User: How can an antibody grip a site where greasy helical surface lies between charges of opposite sign? The target is a DUF4351 domain-containing protein from Cyanophyceae.

Target sequence: MSRKDIEVTRRLNSEKEPQAIRDAKEIEARSLILKLLNRRLGNIPDVLLSQIQALSLEQLEAVGEALLDFSTLADLERWLQGQVRG

Starting Fv: VH: QVQLVQSGAEVKKPGSSVKVSCKASGGTSNLRAASWVRQAPGQGLEWMGGINLIAGTTNYAQKFQGRVTITADESTSTAYMELSSLRSEDTAVYYCARGPGDNITLLRIWGQGTMVTVSS VL: DIQMTQSPSTLSASVGDRVTITCRASRDIFYFLAWYQQKPGKAPKLLIYLAVFLKSGVPSRFSGSGSGTEFTLTISSLQPDDFATYYCQQTDSNYPLTFGGGTKVEIK

Modelled complex:
Amino acid sequence: MSRKDIEVTRRLNSEKEPQAIRDAKEIEARSLILKLLNRRLGNIPDVLLSQIQALSLEQLEAVGEALLDFSTLADLERWLQGQVRG
Amino acid sequence: QVQLVQSGAEVKKPGSSVKVSCKASGGTSNLRAASWVRQAPGQGLEWMGGINLIAGTTNYAQKFQGRVTITADESTSTAYMELSSLRSEDTAVYYCARGPGDNITLLRIWGQGTMVTVSS
Amino acid sequence: DIQMTQSPSTLSASVGDRVTITCRASRDIFYFLAWYQQKPGKAPKLLIYLAVFLKSGVPSRFSGSGSGTEFTLTISSLQPDDFATYYCQQTDSNYPLTFGGGTKVEIK
């Protein structure tokens, strides 16, 4: 790897959010989303919990908006299925 | 995107009634729920009531109970708000807004507003 | 019914200022709070939902915080487009929907 390649890589990394920061944001968003879902829907079954734990930060933000529409666990299931297909 | 388009401005005499329409169009135009919020000149936002077509319920703020009727026509994706026995303090802009789901009322999409002026 | 108390009612600020608006709920509403922006002659526009999440397309200078009974909307560096009236609304429960009294942000 040349010196120019190292320098270009460092500049690109400094202009983008570090992966560690994105990972921390995902953990915080996931924790909040789970609290909100529990408050809205009650206990979340393990199969749905596993699907929520697989969501990206952007998907966690999207479910945050959508959960205001949820009345039942079936609504959550339907939403999660939509994320897999699309 | 879904849009809410309301009927035009109205001038009314005290004691009469007004009926404002709110048509959903664009995107998925399925009308699931609608809320009505009014704003008197220089004042804040005041919820009047709403209709939830999924739950089959209509709810009114206590202040307007007996004077307001909210209905919807699913075939035209249009909600209506009728306010009777109008008084000068009913002069306001009337907004329809679409909330999420049955009983959860984040007002994501708002109509442009309908000015209703009540004067003798 | 859940009463929402908003302060201040009017706020004078200059471009570049950090602006903070407070909203209190009469009972615990967890994170179920929305913030709206309204400009004269226009319908309100959703800014923040669930107390802390920005609606898509809202500038990152806006942020929300709080839970339970006390909530804050912050504009980190006020821009000319931000002179408007701001409303909080509880989204916790069934009807009636209730709003704060509003905070008008004016140019100093």

Advisor: It has to cover nonpolar side chains without stranding charged ones away from water. The target presents L32, I33, L36 and L68, with basic K35, R39 and R40 on one stretch and acidic E61, E65 and D69 on another. Every structure and outcome here is a computational prediction, with no assay behind it.

Antibody residues carry VH or VL and are numbered sequentially along each chain; the others belong to the target. Each design is compared with the reference, the best so far, initially the starting Fv.

User: What happens with VH L106R + VL K55Y?

Advisor: This design underperforms badly in silico, with no reliable pose. VH L106 packs against L68 in the reference, while VL K55 only grazes E65. Putting a charge against leucine is a plausible cost, though the two substitutions cannot be separated.

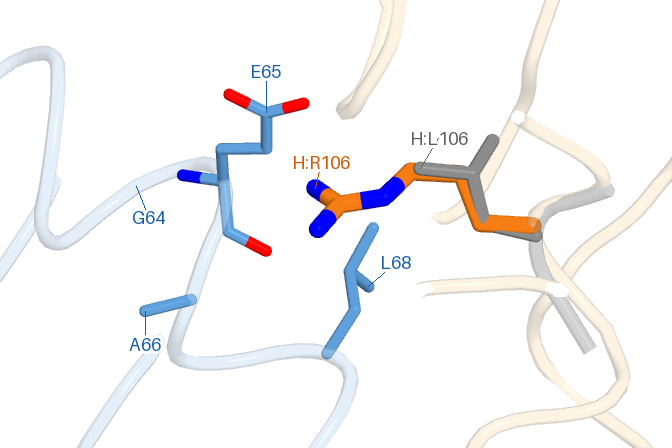
VH L106R is overlaid on the reference pose near target G64, E65, A66 and L68, with the old side chain gray, the new orange and target residues blue. Only one of the repeated predictions is pictured each time, with dashes for its possible hydrogen bonds; the text counts only contacts that most of the models share.

User: And VH G101Y + VL D92T?

Advisor: The pair is predicted to be neutral, so the reference stays. VH 101 trades a backbone hydrogen bond to D69 for tyrosine packing on A62, A66 and W79. VL 92 loses its salt bridge to R39 and just brushes R40. The pose shifts, adding hydrogen bonds from VH N103 to the E65 backbone and VH T105 to D69, so gains may offset losses.

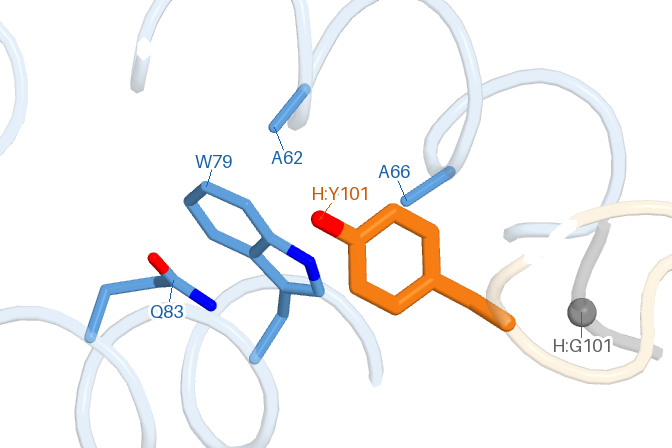
VH G101Y is shown in the new pose with target A62, A66, W79 and Q83.

User: How about VH R108D + VL K55A?

Advisor: These are predicted to weaken binding, and no dependable pose emerges. VH R108 forms salt bridges with E65 and D69, which aspartate would probably repel. Alanine at VL 55 removes another positive charge near E65.

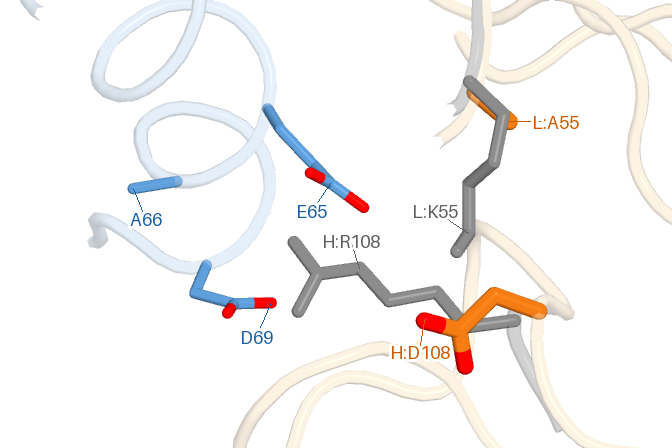
VH R108D + VL K55A are overlaid on the reference pose beside target E65, A66 and D69.

User: What does VL Y31F + VL T91E do?

Advisor: It is predicted to be strongly deleterious, leaving the pose uncertain. VL Y31 rests on L32 and L36, and phenylalanine keeps that ring. VL T91 lies at the edge of R40 and L68, where glutamate might bury a charge against leucine. That makes it the likelier culprit, but neither change is tested alone.

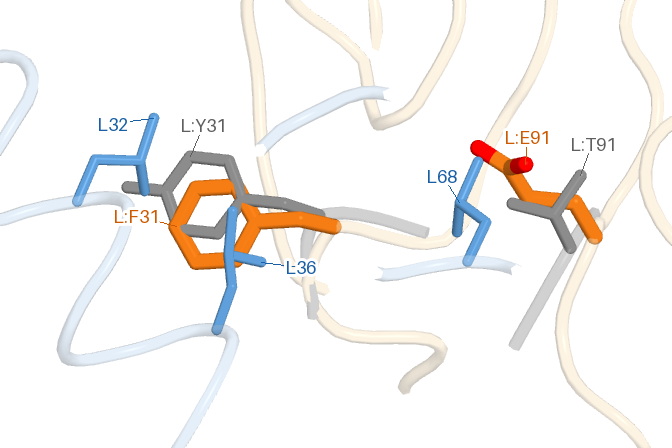
VL Y31F + VL T91E are overlaid on the reference pose with target L32, L36 and L68.

User: What about VL F30P + VL Y49E?

Advisor: The design underperforms by a wide margin in silico and has no trustworthy pose. VL F30 covers K35, L36 and R39. The framework residue VL Y49 hydrogen-bonds to the E61 backbone and packs on G64, E65 and L68. Both rings disappear, proline may distort CDR-L1, and glutamate would face an acidic patch.

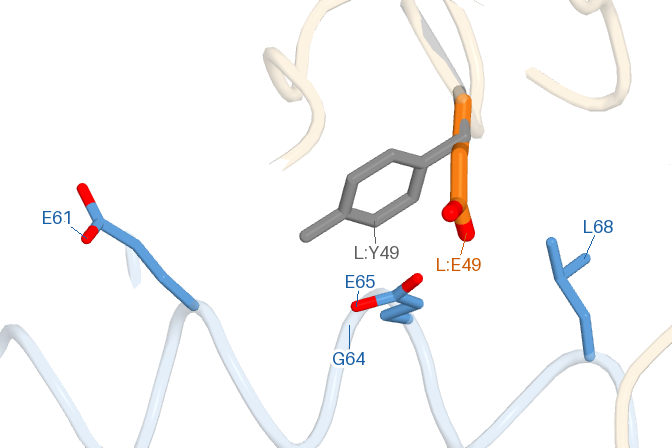
VL Y49E is overlaid on the reference pose among target E61, G64, E65 and L68.

User: And VL S93K alone?

Advisor: It is predicted to be beneficial and becomes the reference. The serine has no stable target contact, whereas lysine packs against R40 despite their like charges. The pose shifts, and VL F53 also reaches A29. Added packing may outweigh the repulsion, though the contacts do not fully explain the gain.

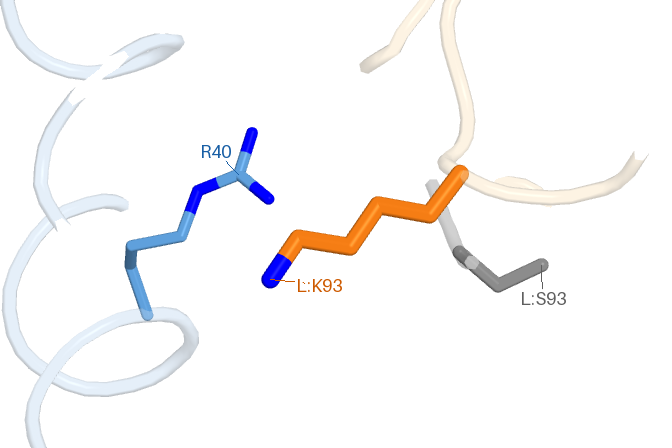
VL S93K is shown beside target R40.

User: How does VH N103I + VL F30N fare?

Advisor: It is predicted to weaken binding sharply, and the pose becomes unreliable. In the reference, VH N103 hydrogen-bonds to the L68 backbone and, through its own backbone, to D69. Isoleucine has no polar side chain to offer, while asparagine at VL 30 gives up the ring over K35, L36 and R39. Either could be responsible.

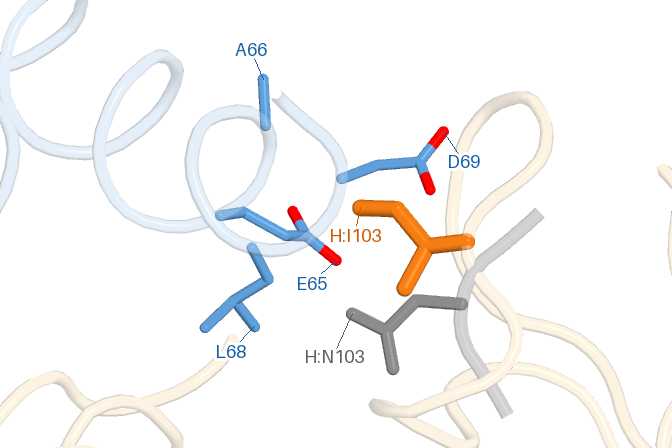
VH N103I is shown with target E65, A66, L68 and D69.

User: What about VH N103T + VL F53W?

Advisor: This design outperforms the reference by a large margin in silico and replaces it. Tryptophan keeps the phenylalanine's contacts with A29, L32, I33 and E61 and extends to L60, suggesting that a broader ring suits this largely nonpolar patch.

VH T103 packs on D69 in place of the asparagine's hydrogen bonds. VH G101 loses its bond to D69, but the backbones of VH I104 and VH T105 now bond to it, and VH T105 packs on L68. Both substitutions may contribute.

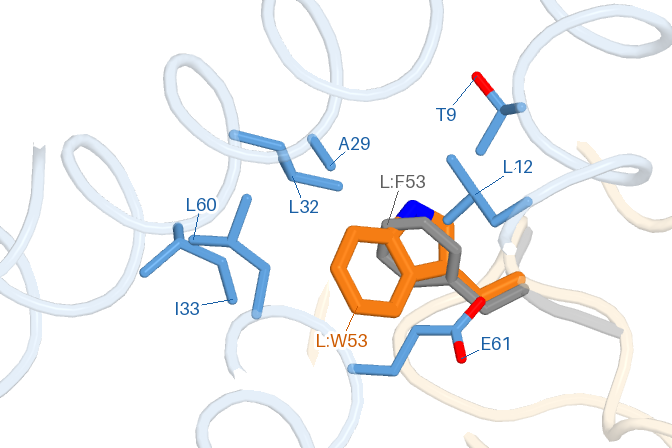
VL F53W is shown in the new pose with target T9, L12, A29, L32, I33, L60 and E61.

User: What does VL D92R do?

Advisor: It is predicted to be highly deleterious. The aspartate by now only skims R40, and arginine makes a backbone hydrogen bond there. However, VL D28 loses its backbone bond to R39, and VL F32 loses R39 and L67. Extra positive charge beside the target's arginines and VL K93 may unsettle neighbouring CDR-L1.

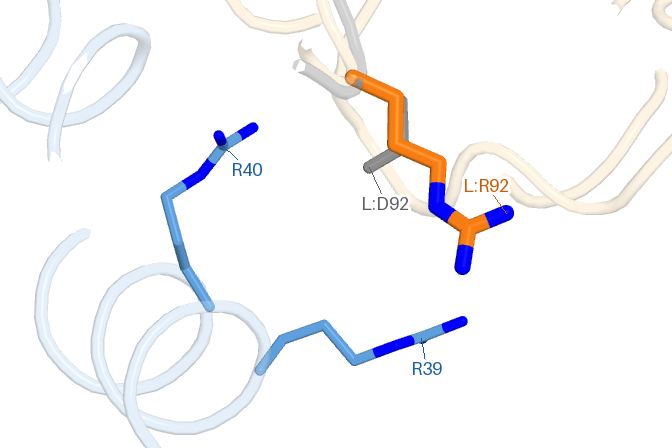
VL D92R is shown next to target R39 and R40.

User: And VH I104L + VH T105H?

Advisor: The pair underperforms in silico. Leucine at VH 104 loses the backbone bond to D69. Histidine at VH 105 hardly reaches L68, whereas threonine packs on it and bonds to D69 through both backbone and side chain. The original residues, both branched close to the backbone, may hold CDR-H3 in a suitable shape.

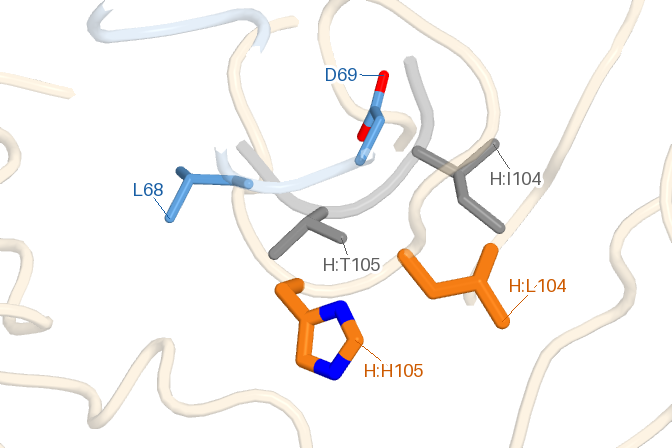
VH I104L + VH T105H are shown with target L68 and D69.

User: How about VL I29Y?

Advisor: It is predicted to weaken binding. Both residues only graze R39, and VL D92 even gains a backbone hydrogen bond to R40. The contacts leave this result unexplained; the bulkier ring may fit poorly within the antibody's own loop.

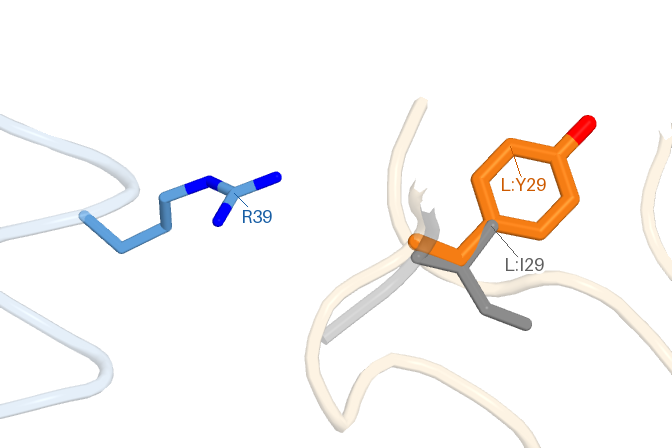
VL I29Y is shown near target R39.

User: What happens with VH P100E + VL L50V?

Advisor: Together they outperform the reference in silico and are carried forward. Proline at VH 100 packs on E65, while glutamate makes a backbone hydrogen bond to it, so the benefit need not come from charge. Valine at VL 50 keeps L36 and lets go of G64. A shorter side chain may sit more easily here, but neither substitution is isolated.

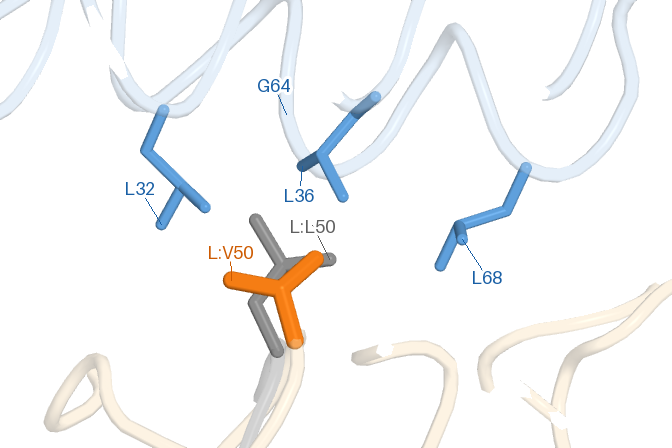
VL L50V is shown with target L32, L36, G64 and L68.

User: And VH L106F + VL S56D?

Advisor: This design is predicted to be markedly deleterious. Leucine at VH 106 packs on E65 and L68, but phenylalanine keeps only L68. The pose shifts: VH E100 switches its backbone bond from E65 to D69, VH I104 loses D69, VH T105 loses L68, and VH D102 approaches the like-charged D75. VL 56 makes no lasting contact either way, so crowding by the ring seems likelier, although added negative charge could matter.

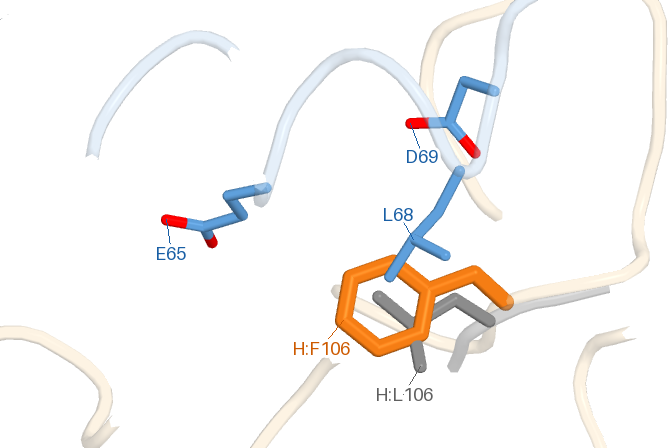
VH L106F is shown in the new pose with target E65, L68 and D69.

User: What if both revert, with VL V50L + VL W53F?

Advisor: Binding is predicted to weaken greatly. Leucine regains G64, but phenylalanine loses L60 and E61. VL Y49 also slips off G64 and E65, and VH T105 loses its backbone bond to D69. This supports valine and tryptophan as a pair without showing what each contributes.

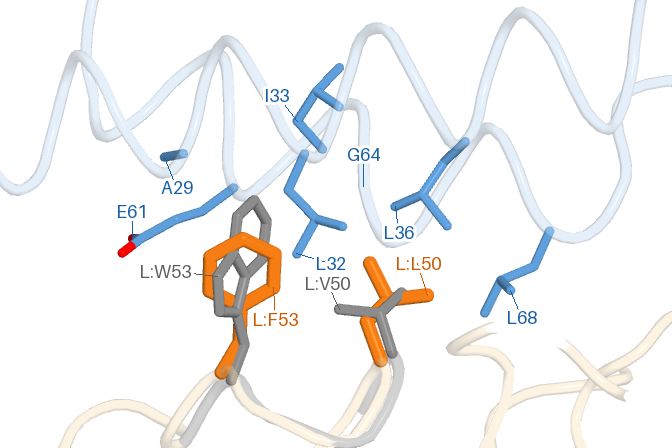
VL V50L + VL W53F are shown with target A29, L32, I33, L36, E61, G64 and L68.

User: What about VL S56A?

Advisor: It is predicted to be neutral, and the reference keeps serine. Neither residue steadily touches the target, so the hydroxyl appears dispensable.

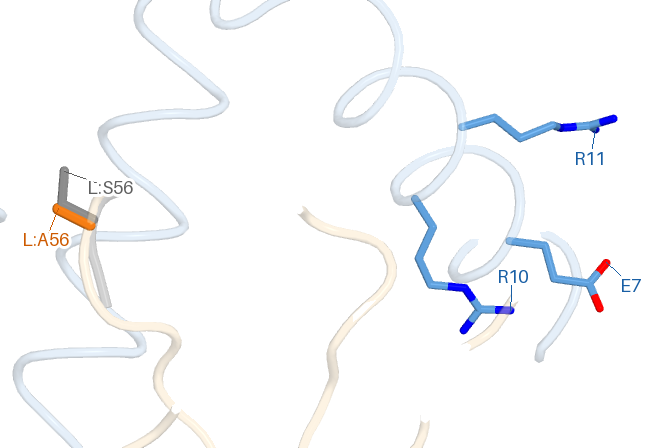
VL S56A is shown with target E7, R10 and R11.

User: How does VH G99I + VL Y49F do?

Advisor: It underperforms in silico. VH 99 loses its glancing contact with E65. Phenylalanine at VL 49 packs on E61, G64 and E65 but lacks the hydroxyl that bonds to the E61 backbone. In the shifted pose, VL K55 gains salt bridges to E61 and E65, while VH E100 loses its bond to E65 and VL K93 its bond to the D69 backbone. The missing hydroxyl or the lost glycine flexibility could be the cause.

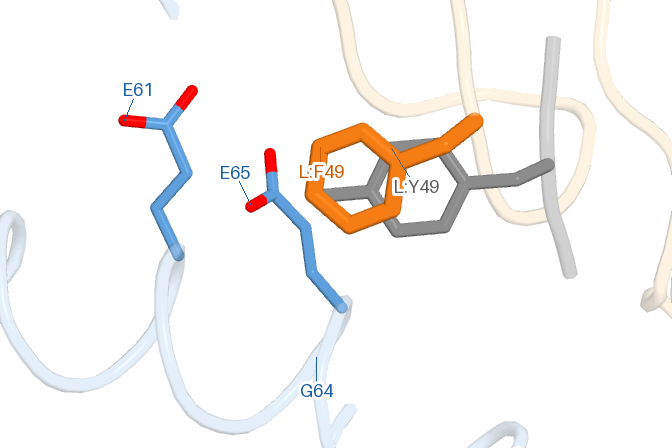
VL Y49F is shown with target E61, G64 and E65.

User: And VL Y49K?

Advisor: It is predicted to be deleterious. Lysine forms salt bridges with E61 and E65, yet gives up the tyrosine's bond to the E61 backbone and its packing on G64. VH E100 again loses its bond to E65, and VL K93 leaves D69. Charge pairing apparently cannot replace the fit of tyrosine's ring and hydroxyl.

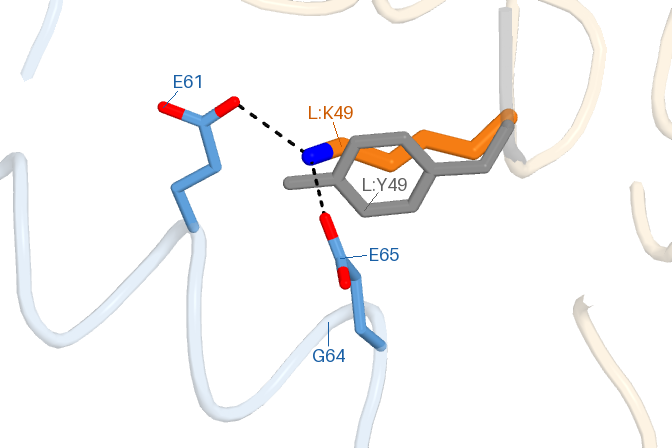
VL Y49K is shown with target E61, G64 and E65.

User: Which design is best overall?

Advisor: The one carrying VH P100E + VH N103T + VL L50V + VL F53W + VL S93K. It far outperforms the starting Fv in silico and has a confidently modelled interface.

Final sequence: VH: QVQLVQSGAEVKKPGSSVKVSCKASGGTSNLRAASWVRQAPGQGLEWMGGINLIAGTTNYAQKFQGRVTITADESTSTAYMELSSLRSEDTAVYYCARGEGDTITLLRIWGQGTMVTVSS VL: DIQMTQSPSTLSASVGDRVTITCRASRDIFYFLAWYQQKPGKAPKLLIYVAVWLKSGVPSRFSGSGSGTEFTLTISSLQPDDFATYYCQQTDKNYPLTFGGGTKVEIK

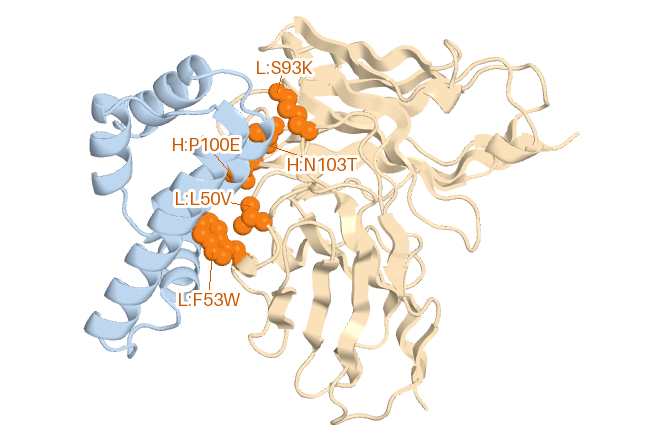
The final complex has the target in pale blue and the binder in pale orange, with side chains that differ from the start as orange spheres.

User: So what does this target want from a binder?

Advisor: The predictions favor aromatic cover over its nonpolar surface: VL F30, Y31 and F32 around target L36, and a broad VL W53 over target A29, L32, I33 and L60, paired with a compact VL V50. VL 49 is best served by tyrosine, which lies on G64 and bonds to the E61 backbone.

On the acidic side, they favor backbone hydrogen bonds from VH E100 to E65 and from VH I104 and T105 to D69. Small threonines suit VH 103 and 105, leucine at VH 106 packs on L68, and positive VH R108 pairs with E65. VL K93 ends up reaching D69 and S71, while VL D28 and D92 meet R39 and R40, respectively.

The clearest things to avoid are arginine at VL 92, lysine at VL 49 and tyrosine at VL 29, each tested alone. Paired substitutions also caution against removing the ring at VL 30, placing acid at VL 49, VL 91 or VH 108, and putting bulkier residues at VH 105 or 106.